Mutations in a nanobody modelled against a Neokomagataea PAS domain-containing protein

The nanobody covered a surface formed by a helix near the target's N-terminus, a short stretch of strand, and the neighbouring helices and loops. This patch of the PAS domain-containing protein from Neokomagataea combined leucine and tyrosine side chains with a lysine and acidic glutamates. All structures and binding outcomes described here were computed, and none was measured experimentally.

Target sequence: MSLPPQLLKYCESATVAISLASTEYGEPLLYVNPSFEQLTGYNGTELYGKNCRLLQKNSPNTENRKKIRDFINNDDIESIRTPLINFKKDNTPFVNLLFMSKLKNSIGKTEFLFASQFNVSHTYPNMISNYENNLENTLTNIPSIIRNNNLILSGSLSVVANAAATIAQAKIMLDQIDASYI

Starting nanobody sequence: QVKLEESGGGLVQAGGSLRLSCAASERTVTDYAMAWFRQAPGAEREFVAVIGWNGGRTYYADSVKGRFTISRDNAKVTVYLQMNNLKREDTAVYFCAVGRYDLFIPTPEYYDYWGQGTQVTVSS

Computed backbone of the complex, before any changes:
């Protein structure tokens, strides 16, 4: 199964960061859009075939990595949202509020992993709302684009219940990294 | 069945310029990224440049950045490589290739369709 060209064309112009990965061993990245490149500082030629965990480096994301692994390995989990400590190419740390869902074929097998990323540690509540509206629009538009390719986008976005609290928690996560190294 | 035909190669003096063209037989090629690779005698094929389906993103090997420009004309189903300030180390057979998706991949194993290649020779 290959990624539909019309899906990639749609993702190319999207204002939210998007990445698509294979379900093969290591979940290699197949595509990142321009918004992902702007967010992370990496270009697509650097990322092909690598696992997106490369953004985590040696950060302490153990519990949240387990949630992602459980999502990938369990077909009953349609989507996930979790914060991760990530680093841009220039080593600037940030908290990535990761959304993931699945692209499934007609028999329900996951063919690809869909992800969107947002820097929640360096933002404001209205910026989170704008991102979530744009991501929901993206998720609503994709099904009609991929219909002819026998792919189904699973899951839905659960918006953050409290944007201010989410930002505050992200900043605490970053402060704990700084406190570990003197 | 996709066929790719390169043209525009030849002999050029160092510091000179050439423009390579690669015409595709099938309009479906306009849905995909297209790339240029080159192969010097006794070497592996190396990445030169890649361009997305709409020309919106381009990437270059460090050795050619600033000197080469990739472009495409989807009405003509053609990709171009403008090569300026040519150096002796640019001497190679240049191949165009079509990927499986609109993906920016610098490795030749990703590309399903290849042209026959066009020779570029840079003399002193």
């Amino acid at each position: 199964m290959s990624l539909p060209p019309q899906l990639l064309k749609y993702c190319e112009s999207a204002t939210v960061a998007i990445s698509l990965a294979s379900t093969e061993y290591g979940e290699p990245l197949l595509y990142v859009n321009p918004s992902f490149e702007q967010l992370t500082g990496y270009n697509g030629t650097e990322l092909y075939g690598k696992n997106c965990r490369l953004l985590q480096k040696n950060s302490p994301n153990t519990e949240n990595r387990k949630k992602i692994r459980d999502f990938i390995n369990n077909d009953d989990i349609e989507s996930i949202r979790t914060p991760l400590i990530n680093f841009k190419k220039d080593n600037t740390p940030f908290v990535n509020l990761l959304f993931m869902s699945k692209l499934k074929n007609s028999i329900g097998k996951t063919e690809f992993l869909f992800a969107s990323q947002f820097n929640v540690s360096h933002t404001y509540p209205n910026m989170i709302s704008n991102y979530e509206n744009n991501l929901e629009n993206t998720l609503t538009n994709i099904p009609s684009i991929i219909r002819n390719n026998n792919l189904i986008l699973s899951g839905s976005l659960s918006v953050v219940a409290n944007a201010a609290a989410t930002i505050a928690q992200a900043k605490i996560m970053l402060d704990q990294i700084d406190a570990s190294y003197i | 069945q996709v066929k790719l035909e390169e043209s525009g190669g030849g002999l050029v003096q160092a510091g000179g310029s050439l423009r390579l063209s690669c015409a595709a037989s099938e309009r479906t090629v306009t849905d995909y990224a297209m790339a240029w690779f080159r192969q010097a005698p006794g070497a592996e094929r190396e990445f030169v440049a890649v361009i997305g389906w709409n020309g919106g993103r381009t990437y270059y090997a460090d050795s050619v950045k600033g000197r080469f420009t990739i472009s495409r004309d989807n009405a003509k189903v053609t990709v171009y490589l403008q090569m300026n300030n040519l150096k002796r180390e640019d001497t190679a057979v240049y191949f165009c290739a079509v990927g499986r998706y609109d993906l920016f991949i610098p490795t030749p194993e990703y590309y399903d369709y290849w042209g026959q290649g066009t020779q570029v020779t840079v003399s002193s």

Residues are numbered sequentially along each chain, without an antibody numbering scheme. Initially, binder D31 in CDR1 formed a salt bridge with target K9, CDR2 reached target K9, E12 and E37, and CDR3 lay across target L8, Y31, T45 and Y48. Each design was built on and compared with the best one so far, called the template.

The first design carried Y59W in CDR2, replacing a tyrosine that hydrogen-bonded to target E37 and packed against E37, N43 and T45. The modelled interaction became much weaker. No reliable binding pose emerged, but tryptophan is bulkier and lacks the hydroxyl, so it may have fitted this polar site poorly.

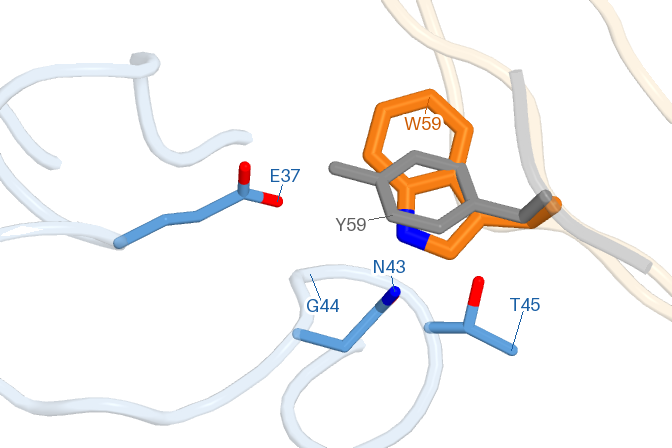
Y59W is shown with target E37, N43, G44 and T45, with the old side chain gray, the new one orange and target residues blue. Each close-up shows one of several predicted models, with close polar atoms joined by dashes; only those that persist from model to model count as bonds in the text.

L103W and F104Y enlarged adjacent CDR3 residues, of which L103 rested on target Y31 and F104 only grazed G44 and T45. The pair was predicted to destabilize the complex greatly. The binder could not be placed with confidence; crowding was plausible, but could not be assigned to either mutation.

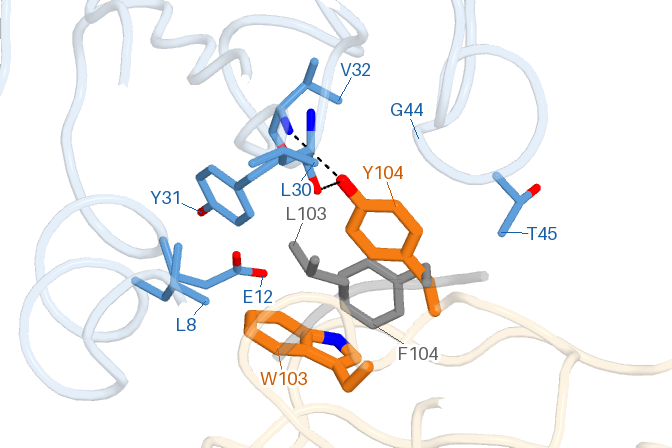
L103W and F104Y are shown with target L8, E12, Y31, G44 and T45.

The next design combined W53D and R57M in CDR2. W53 lay against target K9, while R57 formed salt bridges with target E12 and E37, hydrogen-bonded to the V32 backbone and packed on N33, P34 and E37. The modelled interaction weakened sharply, leaving the pose uncertain. Removing a positive charge and adding a negative one probably suited the nearby glutamates poorly.

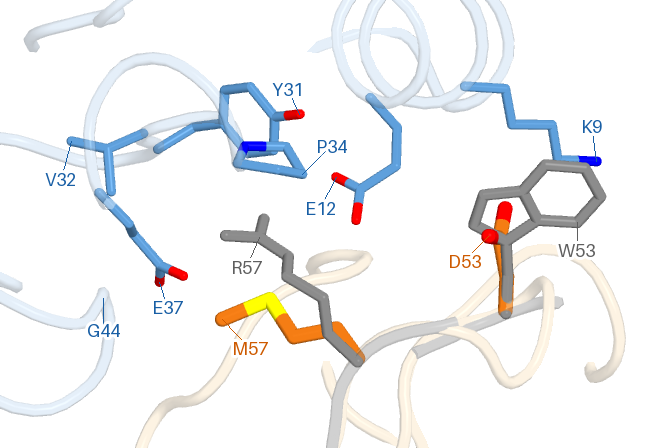
W53D and R57M are overlaid on the template's pose beside target K9, E12, V32, P34 and E37.

D102P and F104M were made together in CDR3. D102 touched target L8 and sat near the like charge of E12, whereas F104 lay at the margin by G44 and T45. The predicted stability was essentially unchanged, and the template was retained. P102 packed against target P5, L8 and K9, and M104 brushed E12 and T45. Either both mutations mattered little or their effects cancelled.

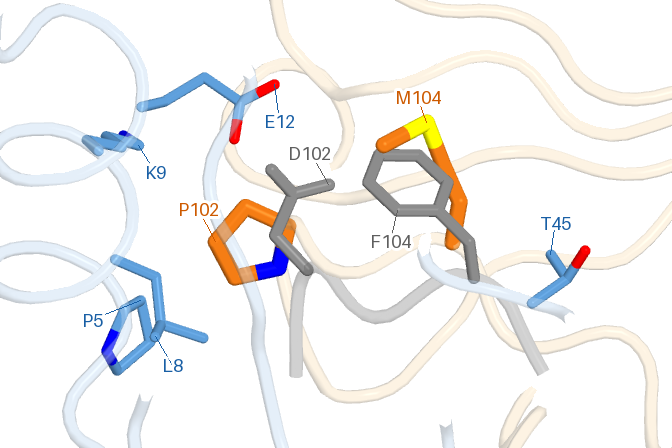
D102P and F104M are shown with target P5, L8, K9, E12 and T45.

Y59K, paired with F104L, replaced the tyrosine bonded to target E37 and the phenylalanine skimming G44 and T45. A large destabilization was predicted, with no dependable pose. Lysine could in principle pair with E37, but its flexible chain may have been a poor substitute for the ring, and F104L may also have contributed.

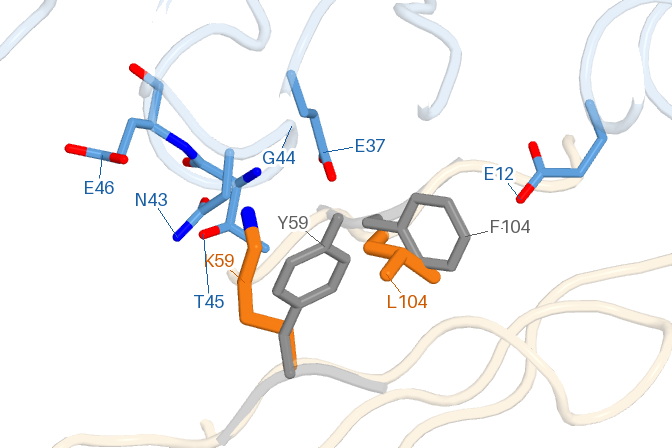
Y59K and F104L are overlaid on the template's pose beside target E37, N43, G44 and T45.

D102P was then combined with I105Y, replacing the aspartate near target L8 and E12 and an isoleucine that packed on target Y48. The modelled interaction grew stronger, and this design became the template. P102 again met target P5, L8 and K9, while Y105 kept the Y48 contact and hydrogen-bonded to the L30 backbone. Binder L103 also gained packing on target E12, and binder F104 on G44 and T45. The earlier neutral result with D102P pointed toward a role for Y105, although neither mutation was tested alone.

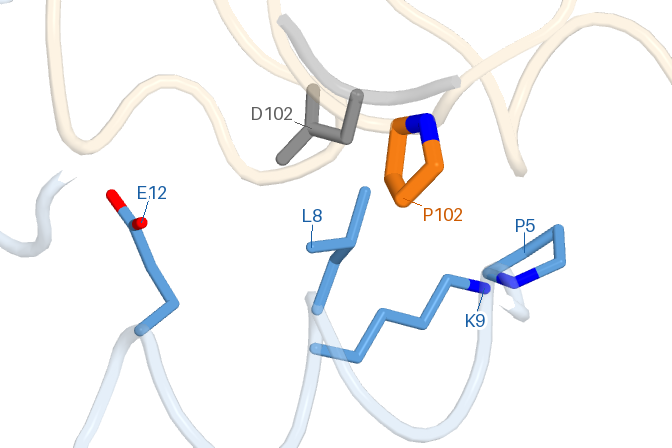
D102P is shown with target P5, L8, K9 and E12.

On this template, Y59L exchanged the tyrosine contacting target E37, N43 and T45 for an aliphatic residue. It was predicted to destabilize the complex severely, and no pose could be trusted. Leucine cannot hydrogen-bond to E37 through its side chain, and the failure of both leucine and tryptophan suggested that hydrophobic bulk was not enough here.

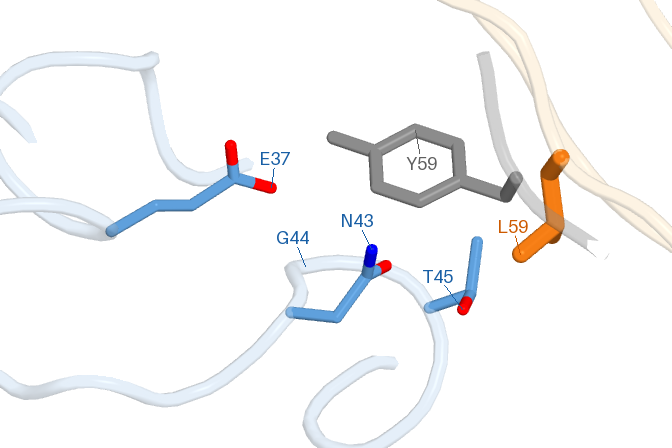
Y59L is shown with target E37, N43, G44 and T45.

Y101F and Y105S altered two CDR3 tyrosines, the first lying on target S2 and L8 and the second engaging the L30 backbone and Y48. The modelled interaction became weaker. F101 made only glancing contact with target L3, P5 and L8. S105 still touched Y48 but lacked the L30 bond, probably because serine is too short. Binder P102 also lost its packing on target P5 and K9, and binder L103 on E12, suggesting a looser loop.

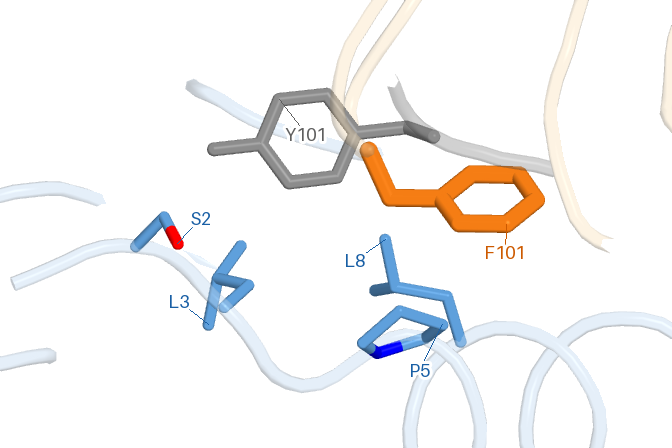
Y101F is shown with target S2, L3, P5 and L8.

P102G and P106R replaced two CDR3 prolines. P102 packed on target P5, L8 and K9, while P106 had no consistent contact in this template. Predicted stability fell steeply, and the pose was unresolved. Proline restricts the backbone, so losing both may have left the loop too flexible, in addition to removing the packing at 102.

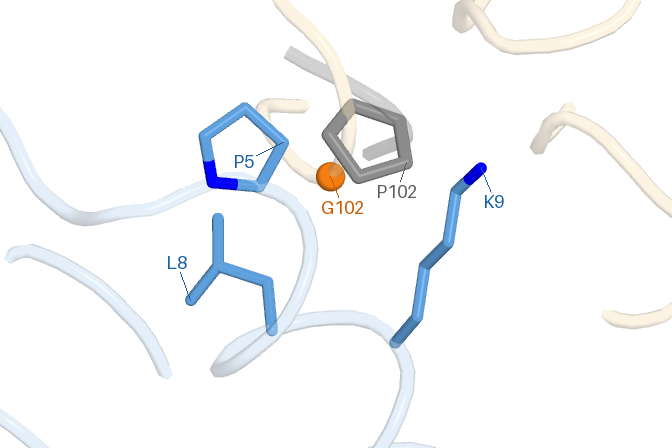
P102G is overlaid on the template's pose beside target P5, L8 and K9.

The following design introduced Y101Q and L103I, where the tyrosine had covered target S2 and L8 and the leucine had touched E12 and Y31. The modelled interaction became much stronger, and both mutations entered the template. Q101 hydrogen-bonded to the target L3 backbone while still packing on L8, and I103 lay against L8 and Y31. An amide able to reach exposed backbone and a branched residue between hydrophobic neighbours were both plausible gains, though their shares could not be separated.

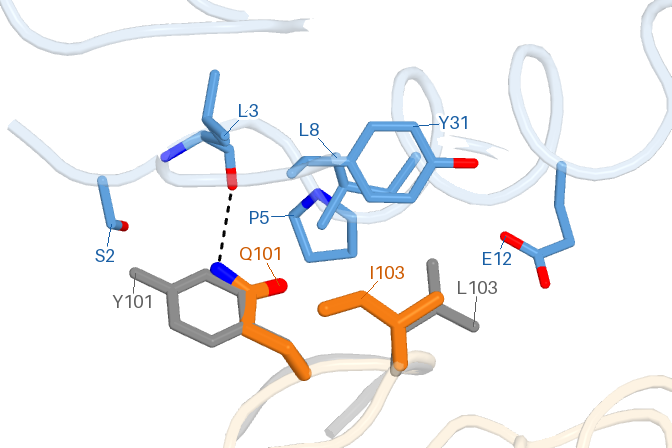
Y101Q and L103I are shown with target S2, L3, L8, E12 and Y31.

Y59S and Y105L removed the tyrosines that hydrogen-bonded to target E37 and the L30 backbone, respectively. Together they were predicted to destabilize the complex. S59 bonded to and packed on target T45 but no longer reached E37 or N43, and L105 kept only the Y48 packing. The new T45 bond apparently did not make up for what was lost.

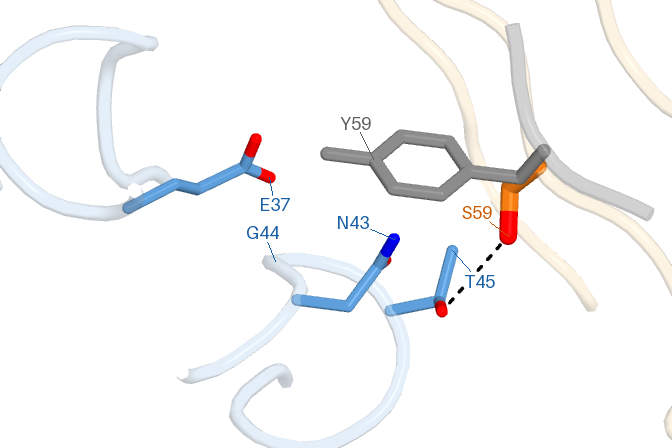
Y59S is shown with target E37, N43, G44 and T45.

Next came Q101F and P106E, at the glutamine contacting the target L3 backbone and L8 and a proline that just reached T45. The modelled interaction was far weaker. F101 packed on target S2 and L8 without the backbone bond, while E106 hydrogen-bonded to and packed on T45. The loss of the glutamine's bond, the proline's rigidity or both probably outweighed that addition.

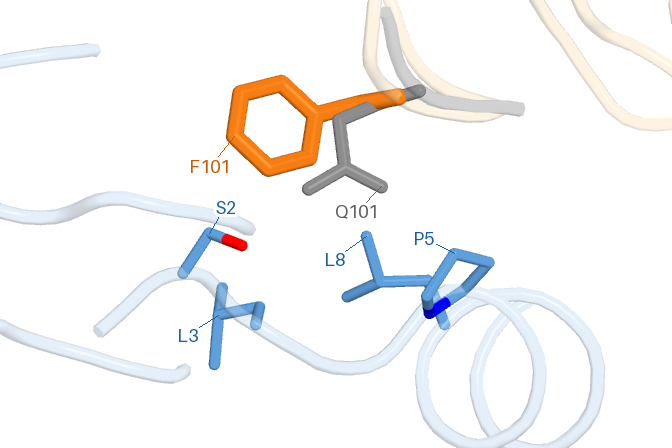
Q101F is shown with target S2, L3, P5 and L8.

Q101Y and P102D restored two starting residues, replacing the glutamine bonded to target L3 and the proline lying on P5, L8 and K9. The prediction was a large destabilization. Y101 packed on target S2, L3 and L8 without the hydrogen bond, and D102 again sat near E12, where repulsion was likely. Binder I103 lost target L8 and gained Y48. Thus I103 and Y105 did not sustain the predicted gain without the Q101 and P102 pair.

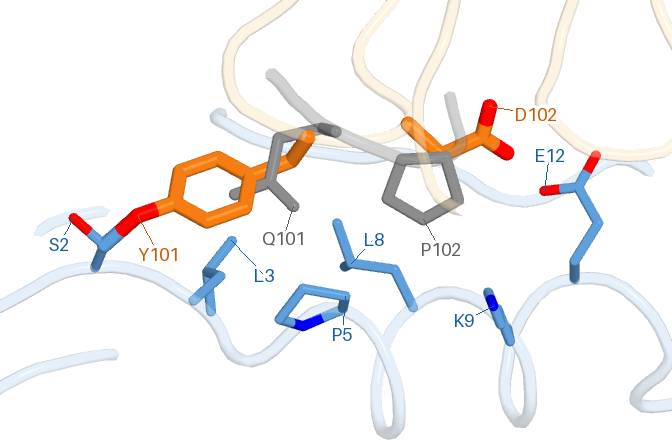
Q101Y and P102D are shown with target S2, L3, P5, L8, K9 and E12.

W53L alone reduced the CDR2 residue that rested on target K9. The modelled interaction weakened greatly. L53 still touched K9, although binder P102 lost contact with target P5. The contacts explained little of so large an effect, but a broad indole ring may cover the lysine better than leucine and add a cation–π attraction.

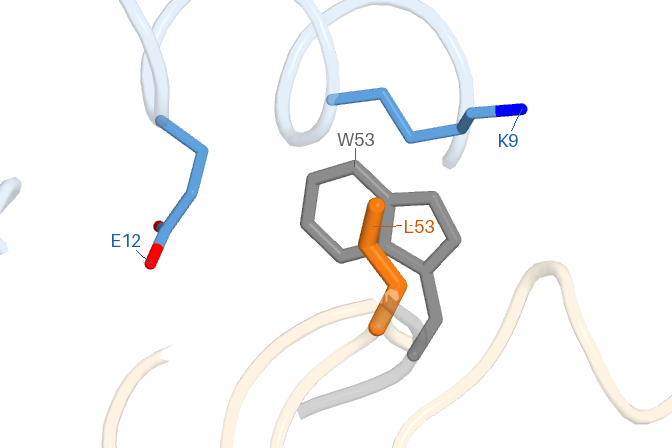
W53L is shown with target K9 and E12.

F104P replaced the CDR3 phenylalanine, which in this template packed on target T45. The mutation was predicted to stabilize the complex and was carried forward. P104 made only faint contact with target Y48, but binder Y59 gained a hydrogen bond to the target G44 backbone. The benefit was therefore probably indirect, with proline shaping the loop or leaving room for Y59 to settle.

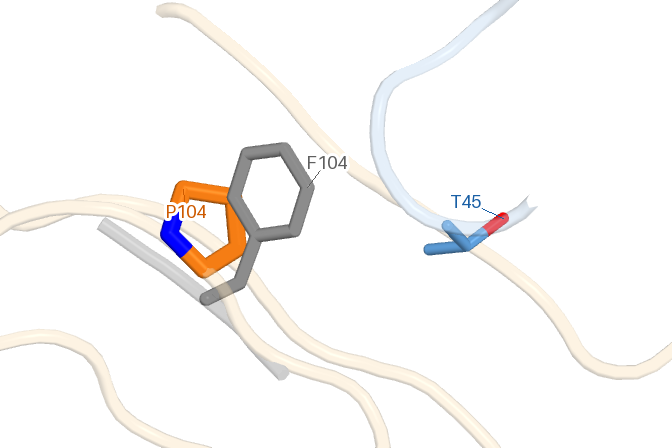
F104P is shown with target T45.

I103Y and Y105F changed the isoleucine on target L8 and Y31 and the tyrosine engaging the L30 backbone and Y48. The modelled interaction became much weaker. Y103 retained only Y31, F105 packed on L8 and Y48 without the L30 bond, and binder Y59 lost its bond to target G44. Binder R57 gained packing on target E12, and binder Y110 packed on and bonded to target Y48, but these did not compensate. Excess bulk at 103 and the missing hydroxyl at 105 were both possible causes.

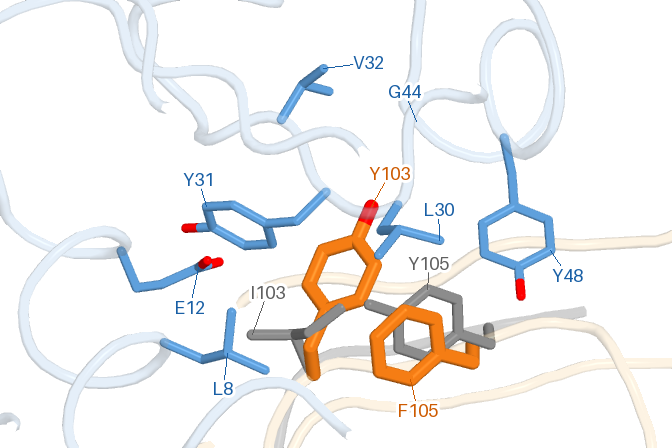
I103Y and Y105F are shown with target L8, L30, Y31 and Y48.

R57M was then made alone, at the arginine that bridged target E12 and E37, bonded to the V32 backbone and packed on N33, P34 and E37. It was predicted to destabilize the complex substantially. M57 touched E12 and P34 but formed none of the polar bonds. Binder W53 lost packing on target E12, while binder Y59 gained it on E37. Methionine has comparable reach, so the charged, hydrogen-bonding guanidinium group was probably what mattered.

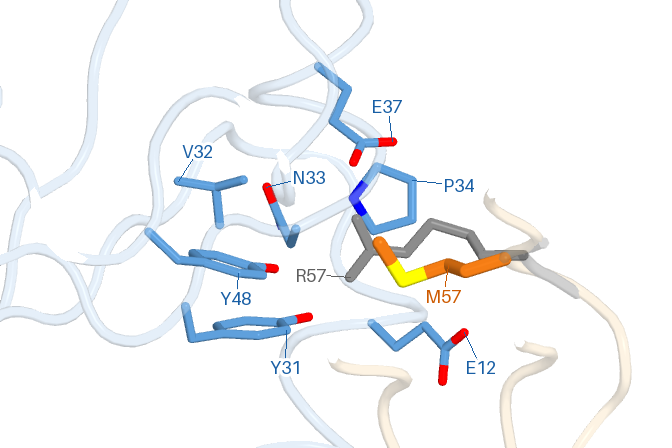
R57M is shown with target E12, V32, N33, P34 and E37.

I103R placed a positive charge at the position packing on target L8 and Y31. The modelled interaction was far weaker, and the pose shifted. R103 kept Y31, formed salt bridges with target E12 and E37 and bonded to the V32 backbone, while binder R57 lost its V32 bond and P34 packing. Binder W53 lost target E12, binder D31 and Y32 gained target P5, and binder Y105 gained target T45. The new arginine appeared to compete for a site that R57 already occupied, while giving up L8.

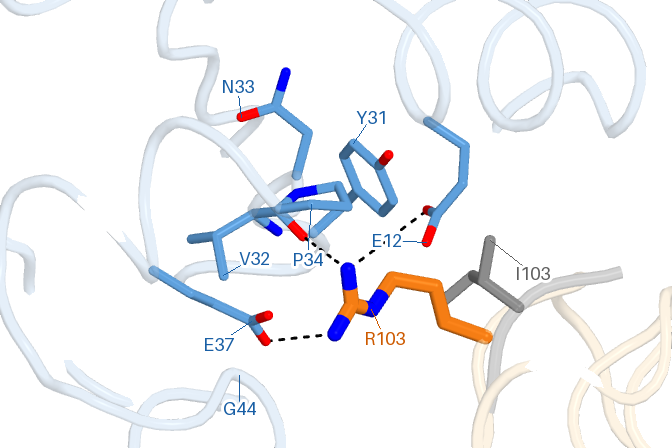
I103R is shown with target E12, Y31, V32, P34 and E37.

The best design overall carried Y101Q, D102P, L103I, F104P and I105Y, all in CDR3. Its modelled interaction was much stronger than that of the starting nanobody, and its interface was predicted with confidence.

Final nanobody sequence: QVKLEESGGGLVQAGGSLRLSCAASERTVTDYAMAWFRQAPGAEREFVAVIGWNGGRTYYADSVKGRFTISRDNAKVTVYLQMNNLKREDTAVYFCAVGRQPIPYPTPEYYDYWGQGTQVTVSS

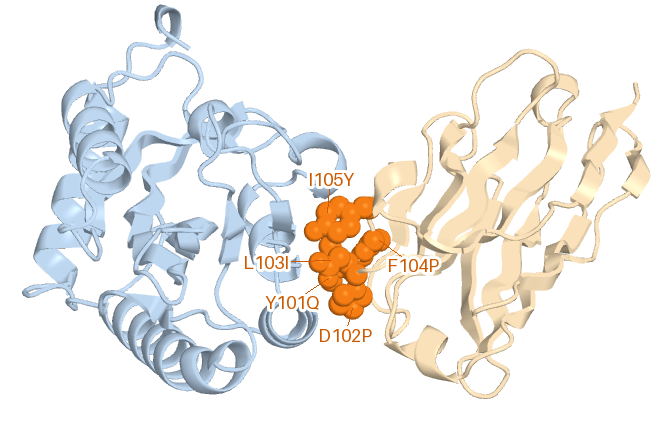
The final complex is shown with the target pale blue, the binder pale orange and the mutated side chains as orange spheres.

Against this target, the predictions favored keeping CDR2 intact: a large aromatic W53 over target K9 and E12, a positive R57 spanning E12, E37 and the V32 backbone, and Y59 bonding to E37 and the G44 backbone. Binder D31 retained its salt bridge to target K9 but was never varied. In CDR3, they favored hydrogen-bonding side chains directed at exposed target backbone, with Q101 at L3 and Y105 at L30 and against Y48. Between these, they favored compact nonpolar residues, with P102 on target P5, L8 and K9, I103 on L8 and Y31, and a proline at 104 that needed little direct contact. Only F104P was isolated as a gain, so the other CDR3 substitutions were supported as combinations.

The predictions disfavored leucine at 53, loss of the charge at 57, every replacement tried at 59, and a second arginine at 103. Designs with an aromatic residue at 103, aspartate restored at 102 near target E12, or a replacement for Y105 or P106 also fared worse, although each carried another mutation. New salt bridges or hydrogen bonds did not improve predicted binding in designs that gave up the established ones.